Editing a nanobody against an AlpA family phage regulatory protein

The target, an AlpA family phage regulatory protein from Alteromonadaceae: MTDVTILRLPEVLLKSGSKRSTLWQHIKAGLFVPPIKLGGRSSGFIKHEVDAIIAAHAVGMDDKEVKDLVVKLVEKRKESASKLLQELVA

The starting nanobody: EVQLVESGGGLVQPGGSLRLSCAASGRTSSLLMVGWFRQAPGQEREFVALIQWRSGDTDYSDSAKGRFTISRDNAKNTVYLQMNSLKPEDTGVYFCAASSKSRPYITYWGQGTQVTVSS

The two are predicted to dock like this:
Amino acid sequence: MTDVTILRLPEVLLKSGSKRSTLWQHIKAGLFVPPIKLGGRSSGFIKHEVDAIIAAHAVGMDDKEVKDLVVKLVEKRKESASKLLQELVA
Amino acid sequence: EVQLVESGGGLVQPGGSLRLSCAASGRTSSLLMVGWFRQAPGQEREFVALIQWRSGDTDYSDSAKGRFTISRDNAKNTVYLQMNSLKPEDTGVYFCAASSKSRPYITYWGQGTQVTVSS
């Protein structure tokens, strides 16, 4: 099953133990995943991506390792979309 | 190192009110925020309200706005959720949750308190 659970900002702040400003700084620095748009002015975060970053911190990954993880998580978003589009065209 | 204990749940009629309490103990000086979540049977846990510890800034879910108020008592290290105009769809287990700057990426959860809105 590939259902995607979406978290809103308040839950992400609680799960990450971060202030809003700190979370934004981490996103800009590549230390956290960017939000996705949900339509209109709504945005959210993909739960498994948030959980992956939390797990990375729990096992003691440094900033470089976390940045590499974030890049991979965002690339996976794009790969999943590209794969679906290829299936529709084929 | 933060412990949370919820209280104030119970059975209430539609239109009624309840006040939930979340007493924090342990290293409460490093708290960043405290919030309330709820879970109805067969449903995913959902966000209800959040208060930032130092600033007192609040945030609410759409279902809570206008009916619920989150507040804190600094002297007692306690956060409250005042729930007014309760509806059957508010029924569920209400959990207090907190984050702390001393343990980033760790969420502390209480055991939950049952709220039942039924005639």

The site of interest on the target includes a helical stretch (P10, E11 and L13 to S16), a short loop (G17 to K19), the helical R20 just beyond it, and a second helical patch (D51, I54, A55 and A58). It mixes hydrophobic side chains with both kinds of charge. Residues are numbered sequentially along each chain, not by an antibody scheme.

Every structure and every effect on binding here comes from computation, not experiment. Each variant is compared with the baseline, the best design so far. The first baseline is the starting nanobody, which cannot be placed on the target with confidence.

Does A97L improve predicted binding to the target?

Result: No, it makes it worse. The edit swaps a methyl group at the base of the binder's CDR3 for a larger, branched side chain. Neither design has a reliable position on the target, so contacts cannot explain the decline.

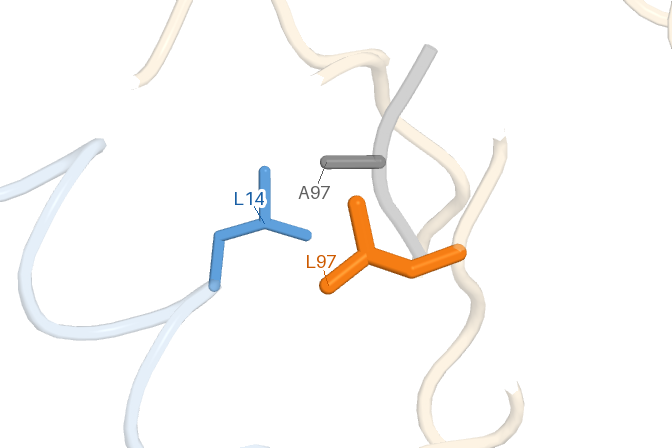
A97L beside target L14, with the old side chain in gray, the new one in orange and target residues in blue. These views use one predicted model apiece and draw its polar contacts as dashes; the text follows the consensus of the predictions, so the two can differ.

What's the predicted binding outcome of G35E+A98S?

Result: A reduction. The binder gains an acid at the end of CDR1 and a hydroxyl early in CDR3. Its placement stays uncertain, and the loss cannot be assigned to either edit.

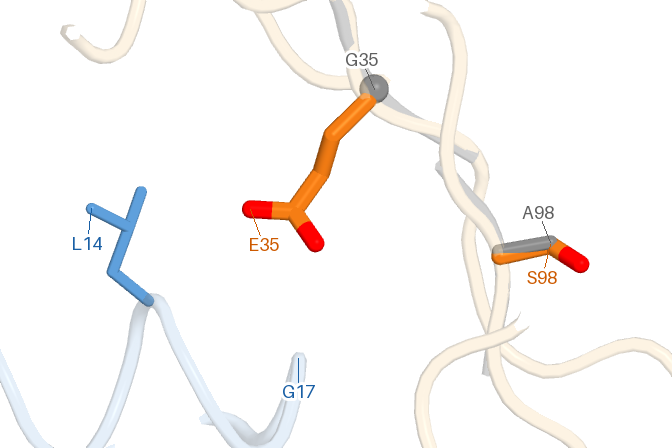
G35E+A98S with target L14 and G17, the old binder overlaid on the new pose.

Is the D59I+S99M variant predicted to be an improvement on the baseline?

Result: No, a step backward. Two polar binder residues, one in CDR2 and one in CDR3, become hydrophobic together. The extra nonpolar surface does not settle the nanobody onto the target.

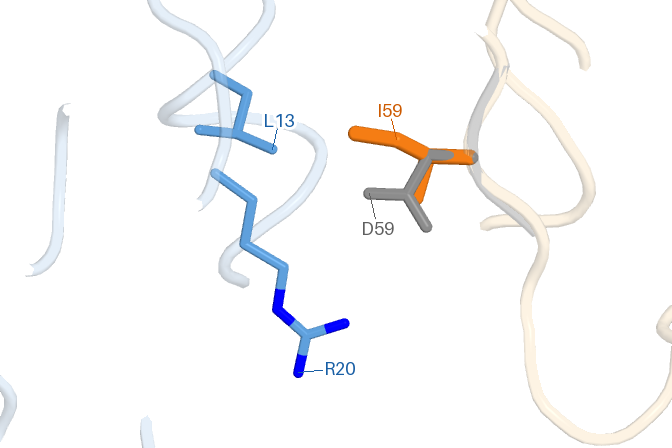
D59I with target L13 and R20, the old binder overlaid on the new pose.

Is predicted binding lost with G35L?

Result: Yes, it declines. There are still no dependable contacts to read. Both leucine and glutamate have now appeared at binder position 35 in weaker variants, which may mean there is little room for a side chain.

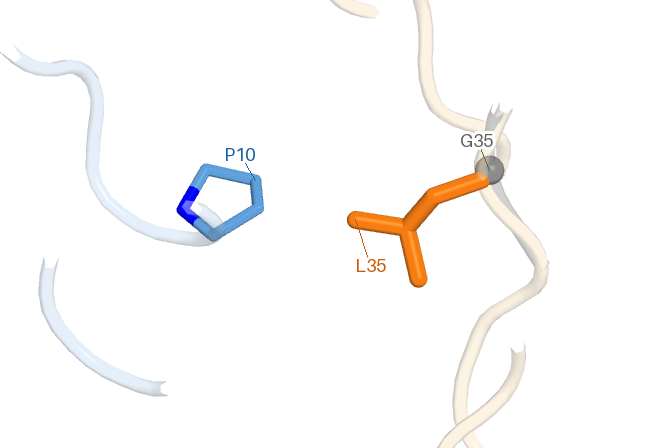
G35L with target P10, the old binder overlaid on the new pose.

Would T107A hurt the binder's modelled grip on the target?

Result: Yes, it would weaken it. Alanine strips a hydroxyl and a methyl group from this late CDR3 position. With the complex unresolved before and after, it is unclear which matters.

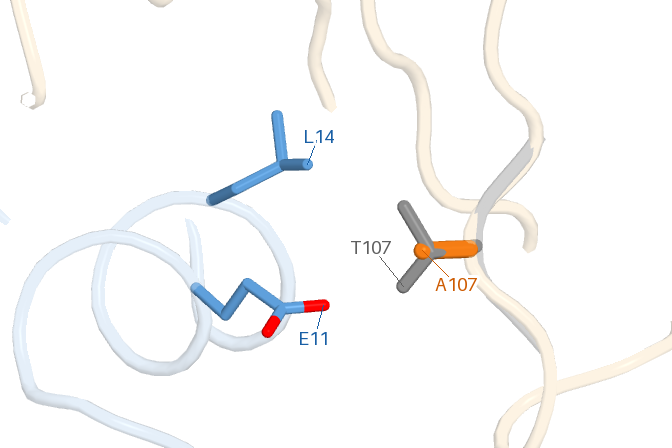
T107A with target E11 and L14, the old binder overlaid on the new pose.

Does L32F improve predicted binding?

Result: No, it's roughly neutral. An aromatic ring replaces leucine in the binder's CDR1, and the binding arrangement remains in doubt. The starting design stays as the baseline.

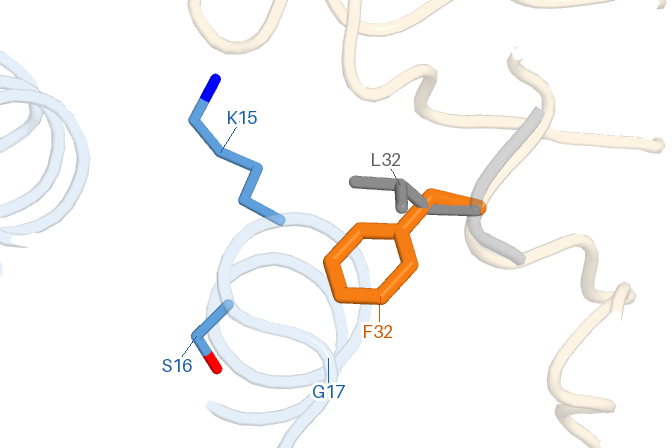
L32F with target K15, S16 and G17, the old binder overlaid on the new pose.

What's the predicted outcome of Q52K+S100D?

Result: A reduction. This pair puts a positive charge in the binder's CDR2 and a negative one in CDR3. No trustworthy interface emerges, and the effects of the two charges cannot be separated.

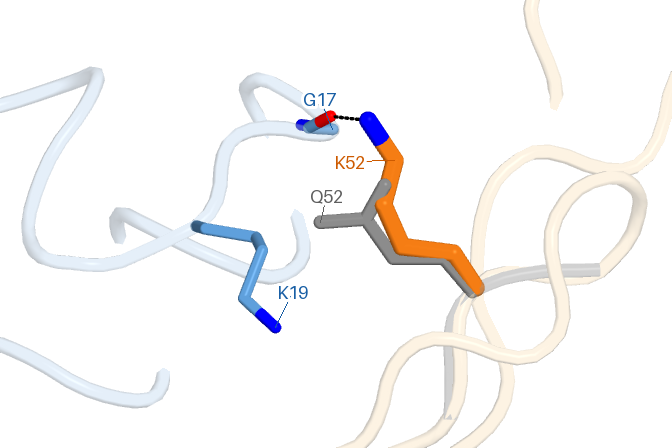
Q52K with target G17 and K19, the old binder overlaid on the new pose.

Is P104F expected to improve on the baseline?

Result: No, a step backward. Proline restricts the backbone, so replacing it with phenylalanine could loosen the binder's CDR3. That is an inference from chemistry, since neither design docks convincingly.

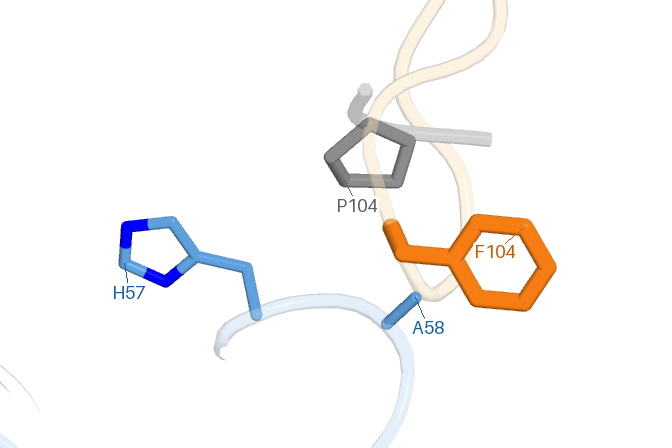
P104F with target H57 and A58, the old binder overlaid on the new pose.

Is predicted binding lost with S100D+I106T?

Result: No, it's gained, and by a large margin. Both CDR3 edits carry forward into the new baseline, which now has a defined position on the target. Yet neither D100 nor T106 makes a steady contact with it.

The effect may be indirect, with the more polar pair favoring a loop shape that presents its neighbors well. Binder S99 and Y105, for example, now hydrogen bond to the target. Neither edit is tested alone, so the credit belongs to the pair.

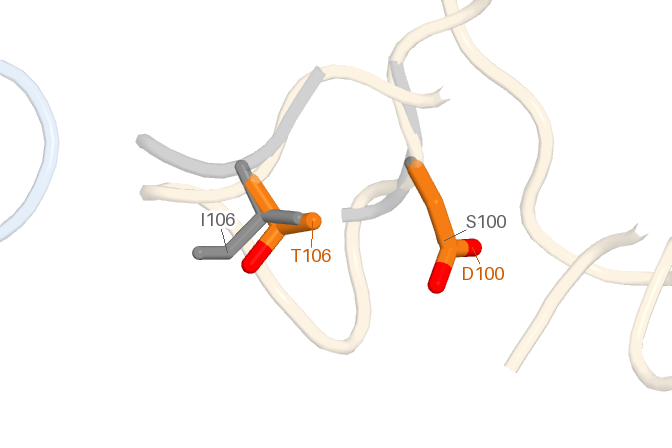
S100D+I106T, the old binder overlaid on the new pose, with no target residue close enough to be drawn.

Would V34Y hurt the modelled grip?

Result: Yes, it would weaken it. Valine at this CDR1 position only grazes target L14, and the much larger tyrosine does no more. The contacts don't explain the loss, though the ring may be hard to fit within the nanobody itself.

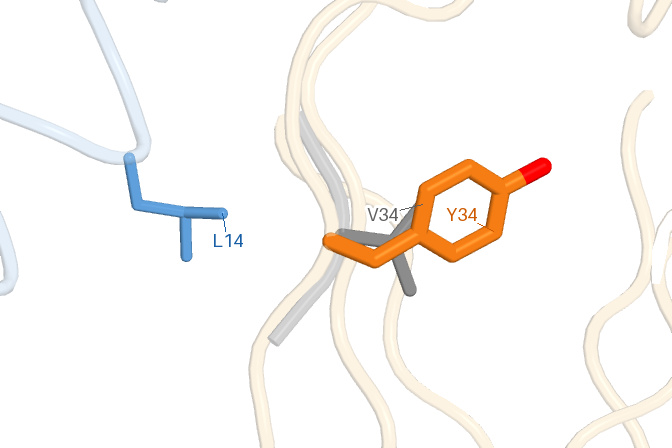
V34Y with target L14.

Does Q52Y improve predicted binding?

Result: No, it makes it worse. In CDR2, the binder's Q52 hydrogen bonds to the backbone of target G17. Tyrosine gives up that bond and merely brushes target L13 and R20.

The whole binder also shifts. Its M33 and F37 gain packing against target L13 and E11, and its E44 hydrogen bonds to target T5. But binder L50 leaves target L13 and L14, and binder D57 loses its salt bridge to target K19. The glutamine seems to help hold the two proteins in register.

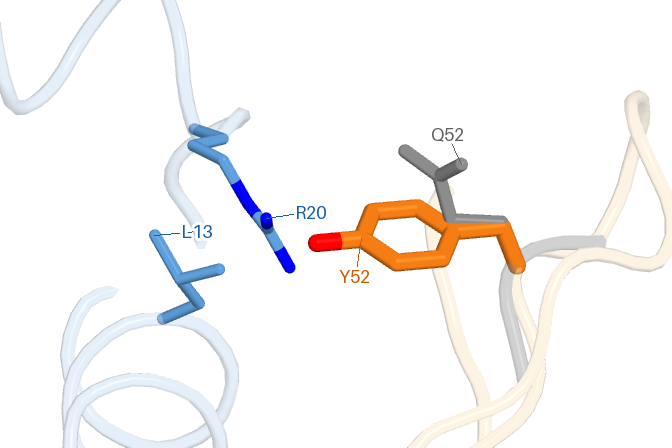
Q52Y with target L13 and R20, the old binder overlaid on the new pose.

What's the predicted outcome of S99E?

Result: A large reduction. The binder's S99 hydrogen bonds to the backbone of target L14 and rests against K15. With glutamate, the complex loses its reliable placement. An acid near a lysine sounds attractive, but glutamate is longer than serine and cannot donate a hydrogen bond as its hydroxyl can, which probably matters more.

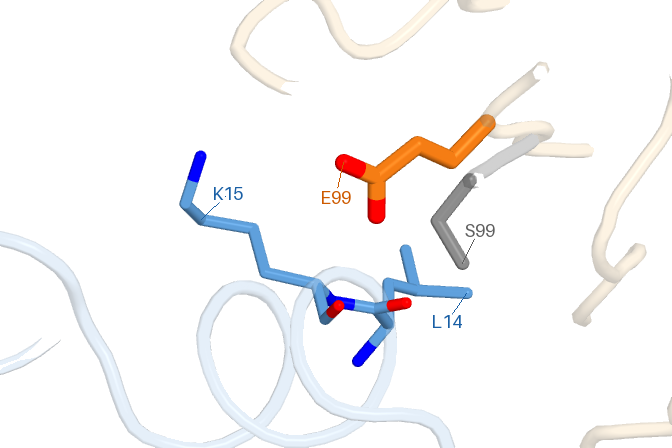
S99E with target L14 and K15.

Is D59Q predicted to improve on the baseline?

Result: No, a big step backward. The binder's D59, in CDR2, forms a salt bridge with target R20. Glutamine is polar but uncharged, and with it the model no longer settles on an interface. This single edit suggests that the charge pair is an anchor.

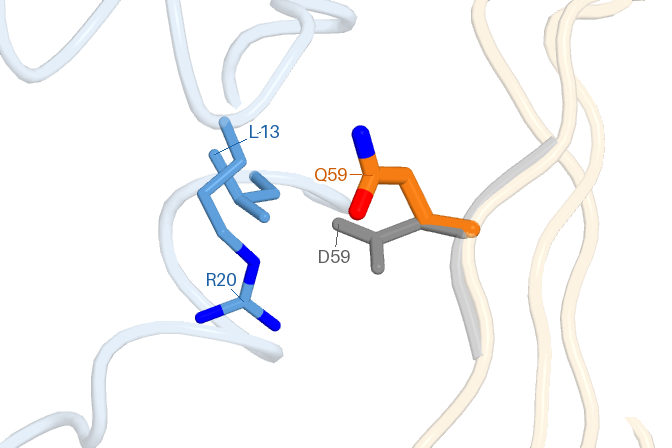
D59Q with target L13 and R20, the variant overlaid on the baseline's pose.

Is predicted binding lost with D59G+Y105V?

Result: Yes, it declines sharply. Glycine removes the acid that pairs with target R20. Valine replaces a CDR3 tyrosine that lies against target D51 and A55 and whose backbone hydrogen bonds to target K15. The docking becomes uncertain. Given D59Q, losing the acid could be enough, so this says little about valine.

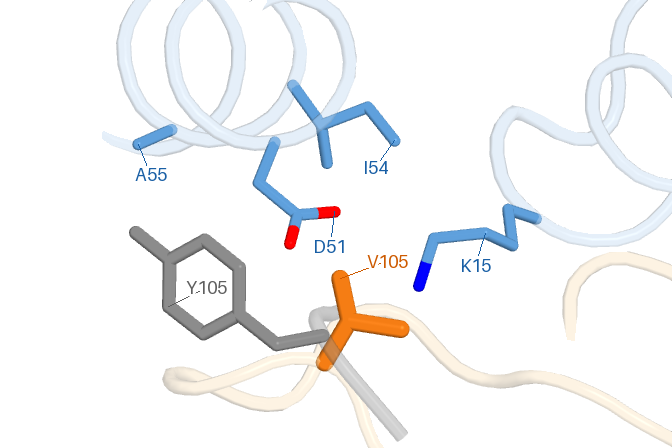
Y105V with target K15, D51, I54 and A55, the variant overlaid on the baseline's pose.

Would Q52Y+Y105H hurt the modelled grip?

Result: Yes, it would weaken it greatly. The edits alter both the glutamine bonded to target G17 and the tyrosine against target D51 and A55, and no dependable interface survives. Q52Y alone costs less, so the smaller, more polar histidine likely adds to the damage, at least in this combination.

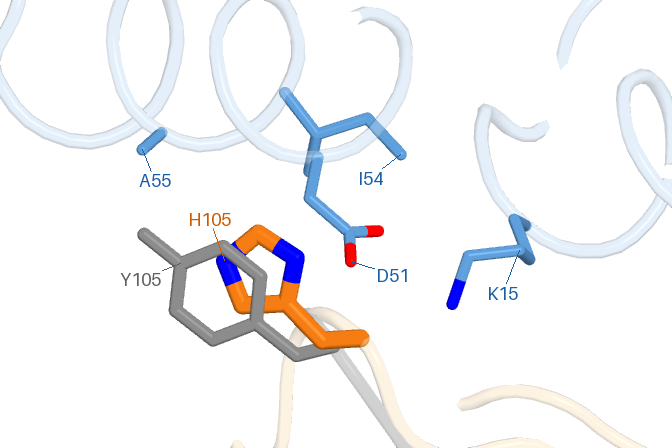
Y105H with target K15, D51, I54 and A55.

Does L32V improve predicted binding?

Result: No, it makes it much worse. The binder's L32 sits against target G17, which the shorter valine hardly reaches. Elsewhere, binder F37 and L50 pick up target E11 and P10, while binder T107 loses target L14. Glycine has no side chain to meet a partner halfway, so reach may be important here.

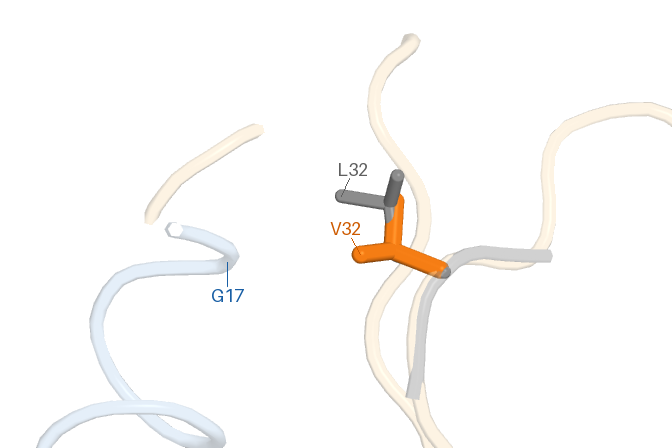
L32V with target G17, the old binder overlaid on the new pose.

What's the predicted outcome of L32Q?

Result: An improvement, and L32Q joins the baseline. Glutamine lies against target G17 just as leucine does, so the contacts alone don't explain the gain. It plausibly keeps the reach that valine lacks while offering a polar tip better suited to exposed loop backbone. Phenylalanine's neutral showing fits a need for length, though it comes from a design with no settled interface.

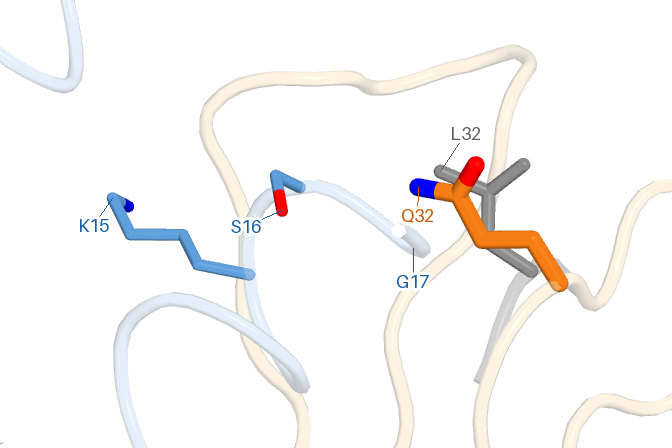
L32Q with target K15, S16 and G17.

Is Y105L predicted to improve on the baseline?

Result: Yes, an improvement, and it is carried forward. Leucine keeps the contact with target D51 and trades A55 for I54, while the backbone hydrogen bond to target K15 disappears. A better hydrophobic fit against I54 may outweigh that loss. Valine is shorter and histidine more polar, which would fit this reading, but both appear only alongside other edits.

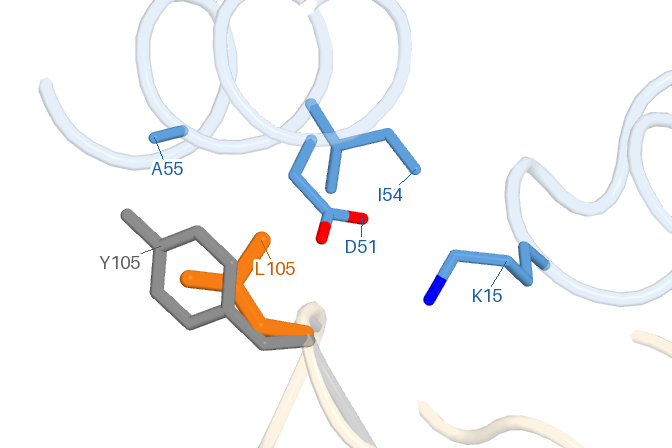
Y105L with target K15, D51, I54 and A55.

Is predicted binding lost with P104R?

Result: Yes, it declines, and the baseline stands. The binder's P104 only skims target K15, I54 and A58, whereas arginine packs against I54 and A58, so the closer contact does not account for the outcome. As with P104F, the cost may come from losing proline's hold on the shape of CDR3.

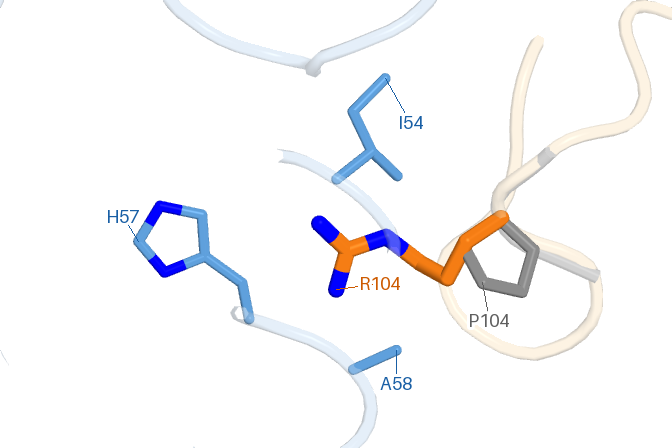
P104R with target I54, H57 and A58.

The best design overall is L32Q+S100D+Y105L+I106T. It is predicted to bind far better than the starting nanobody, with a confidently modelled interface.

Its sequence: EVQLVESGGGLVQPGGSLRLSCAASGRTSSLQMVGWFRQAPGQEREFVALIQWRSGDTDYSDSAKGRFTISRDNAKNTVYLQMNSLKPEDTGVYFCAASDKSRPLTTYWGQGTQVTVSS

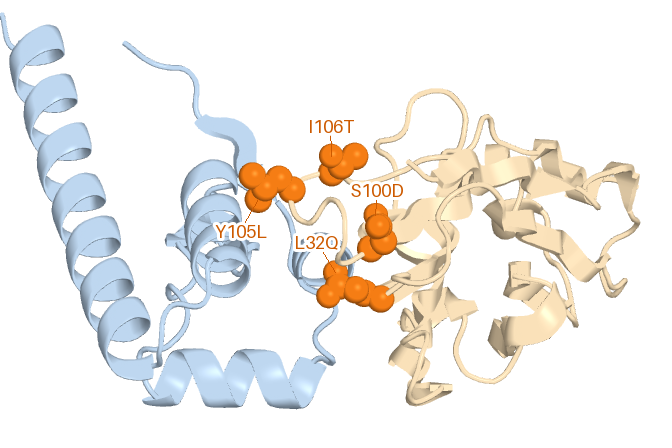
The final complex, with the target in pale blue, the binder in pale orange and the side chains that differ from the start as orange spheres.

So what does this target want? The predictions favor a mostly hydrophobic surface over its P10, L13 and L14. Binder M33, F37, L50, A97 and T107 gather around L14, with F47 and L50 covering P10 and L50 also reaching L13. Around that center, the modelled interface matches charges: binder R45 with target E11, D57 with K19, and D59 with R20. Of these pairs, only the last is tested directly, and it appears to need its acid.

The target's exposed backbone favors well-fitted polar partners on the binder: glutamine at 52 for G17, and a small hydroxyl at 99 for L14. Position 32 does best with glutamine, long enough to reach the target loop, and position 105 with leucine against target I54. Behind these contacts, the predictions favor keeping D100 and T106 together and leaving proline at 104.

They disfavor shortening binder position 32, neutralizing D59, putting an acid at 99, and adding bulk at 34 or 52. Larger residues at 35 and 97 also fare poorly, though only before the interface is defined.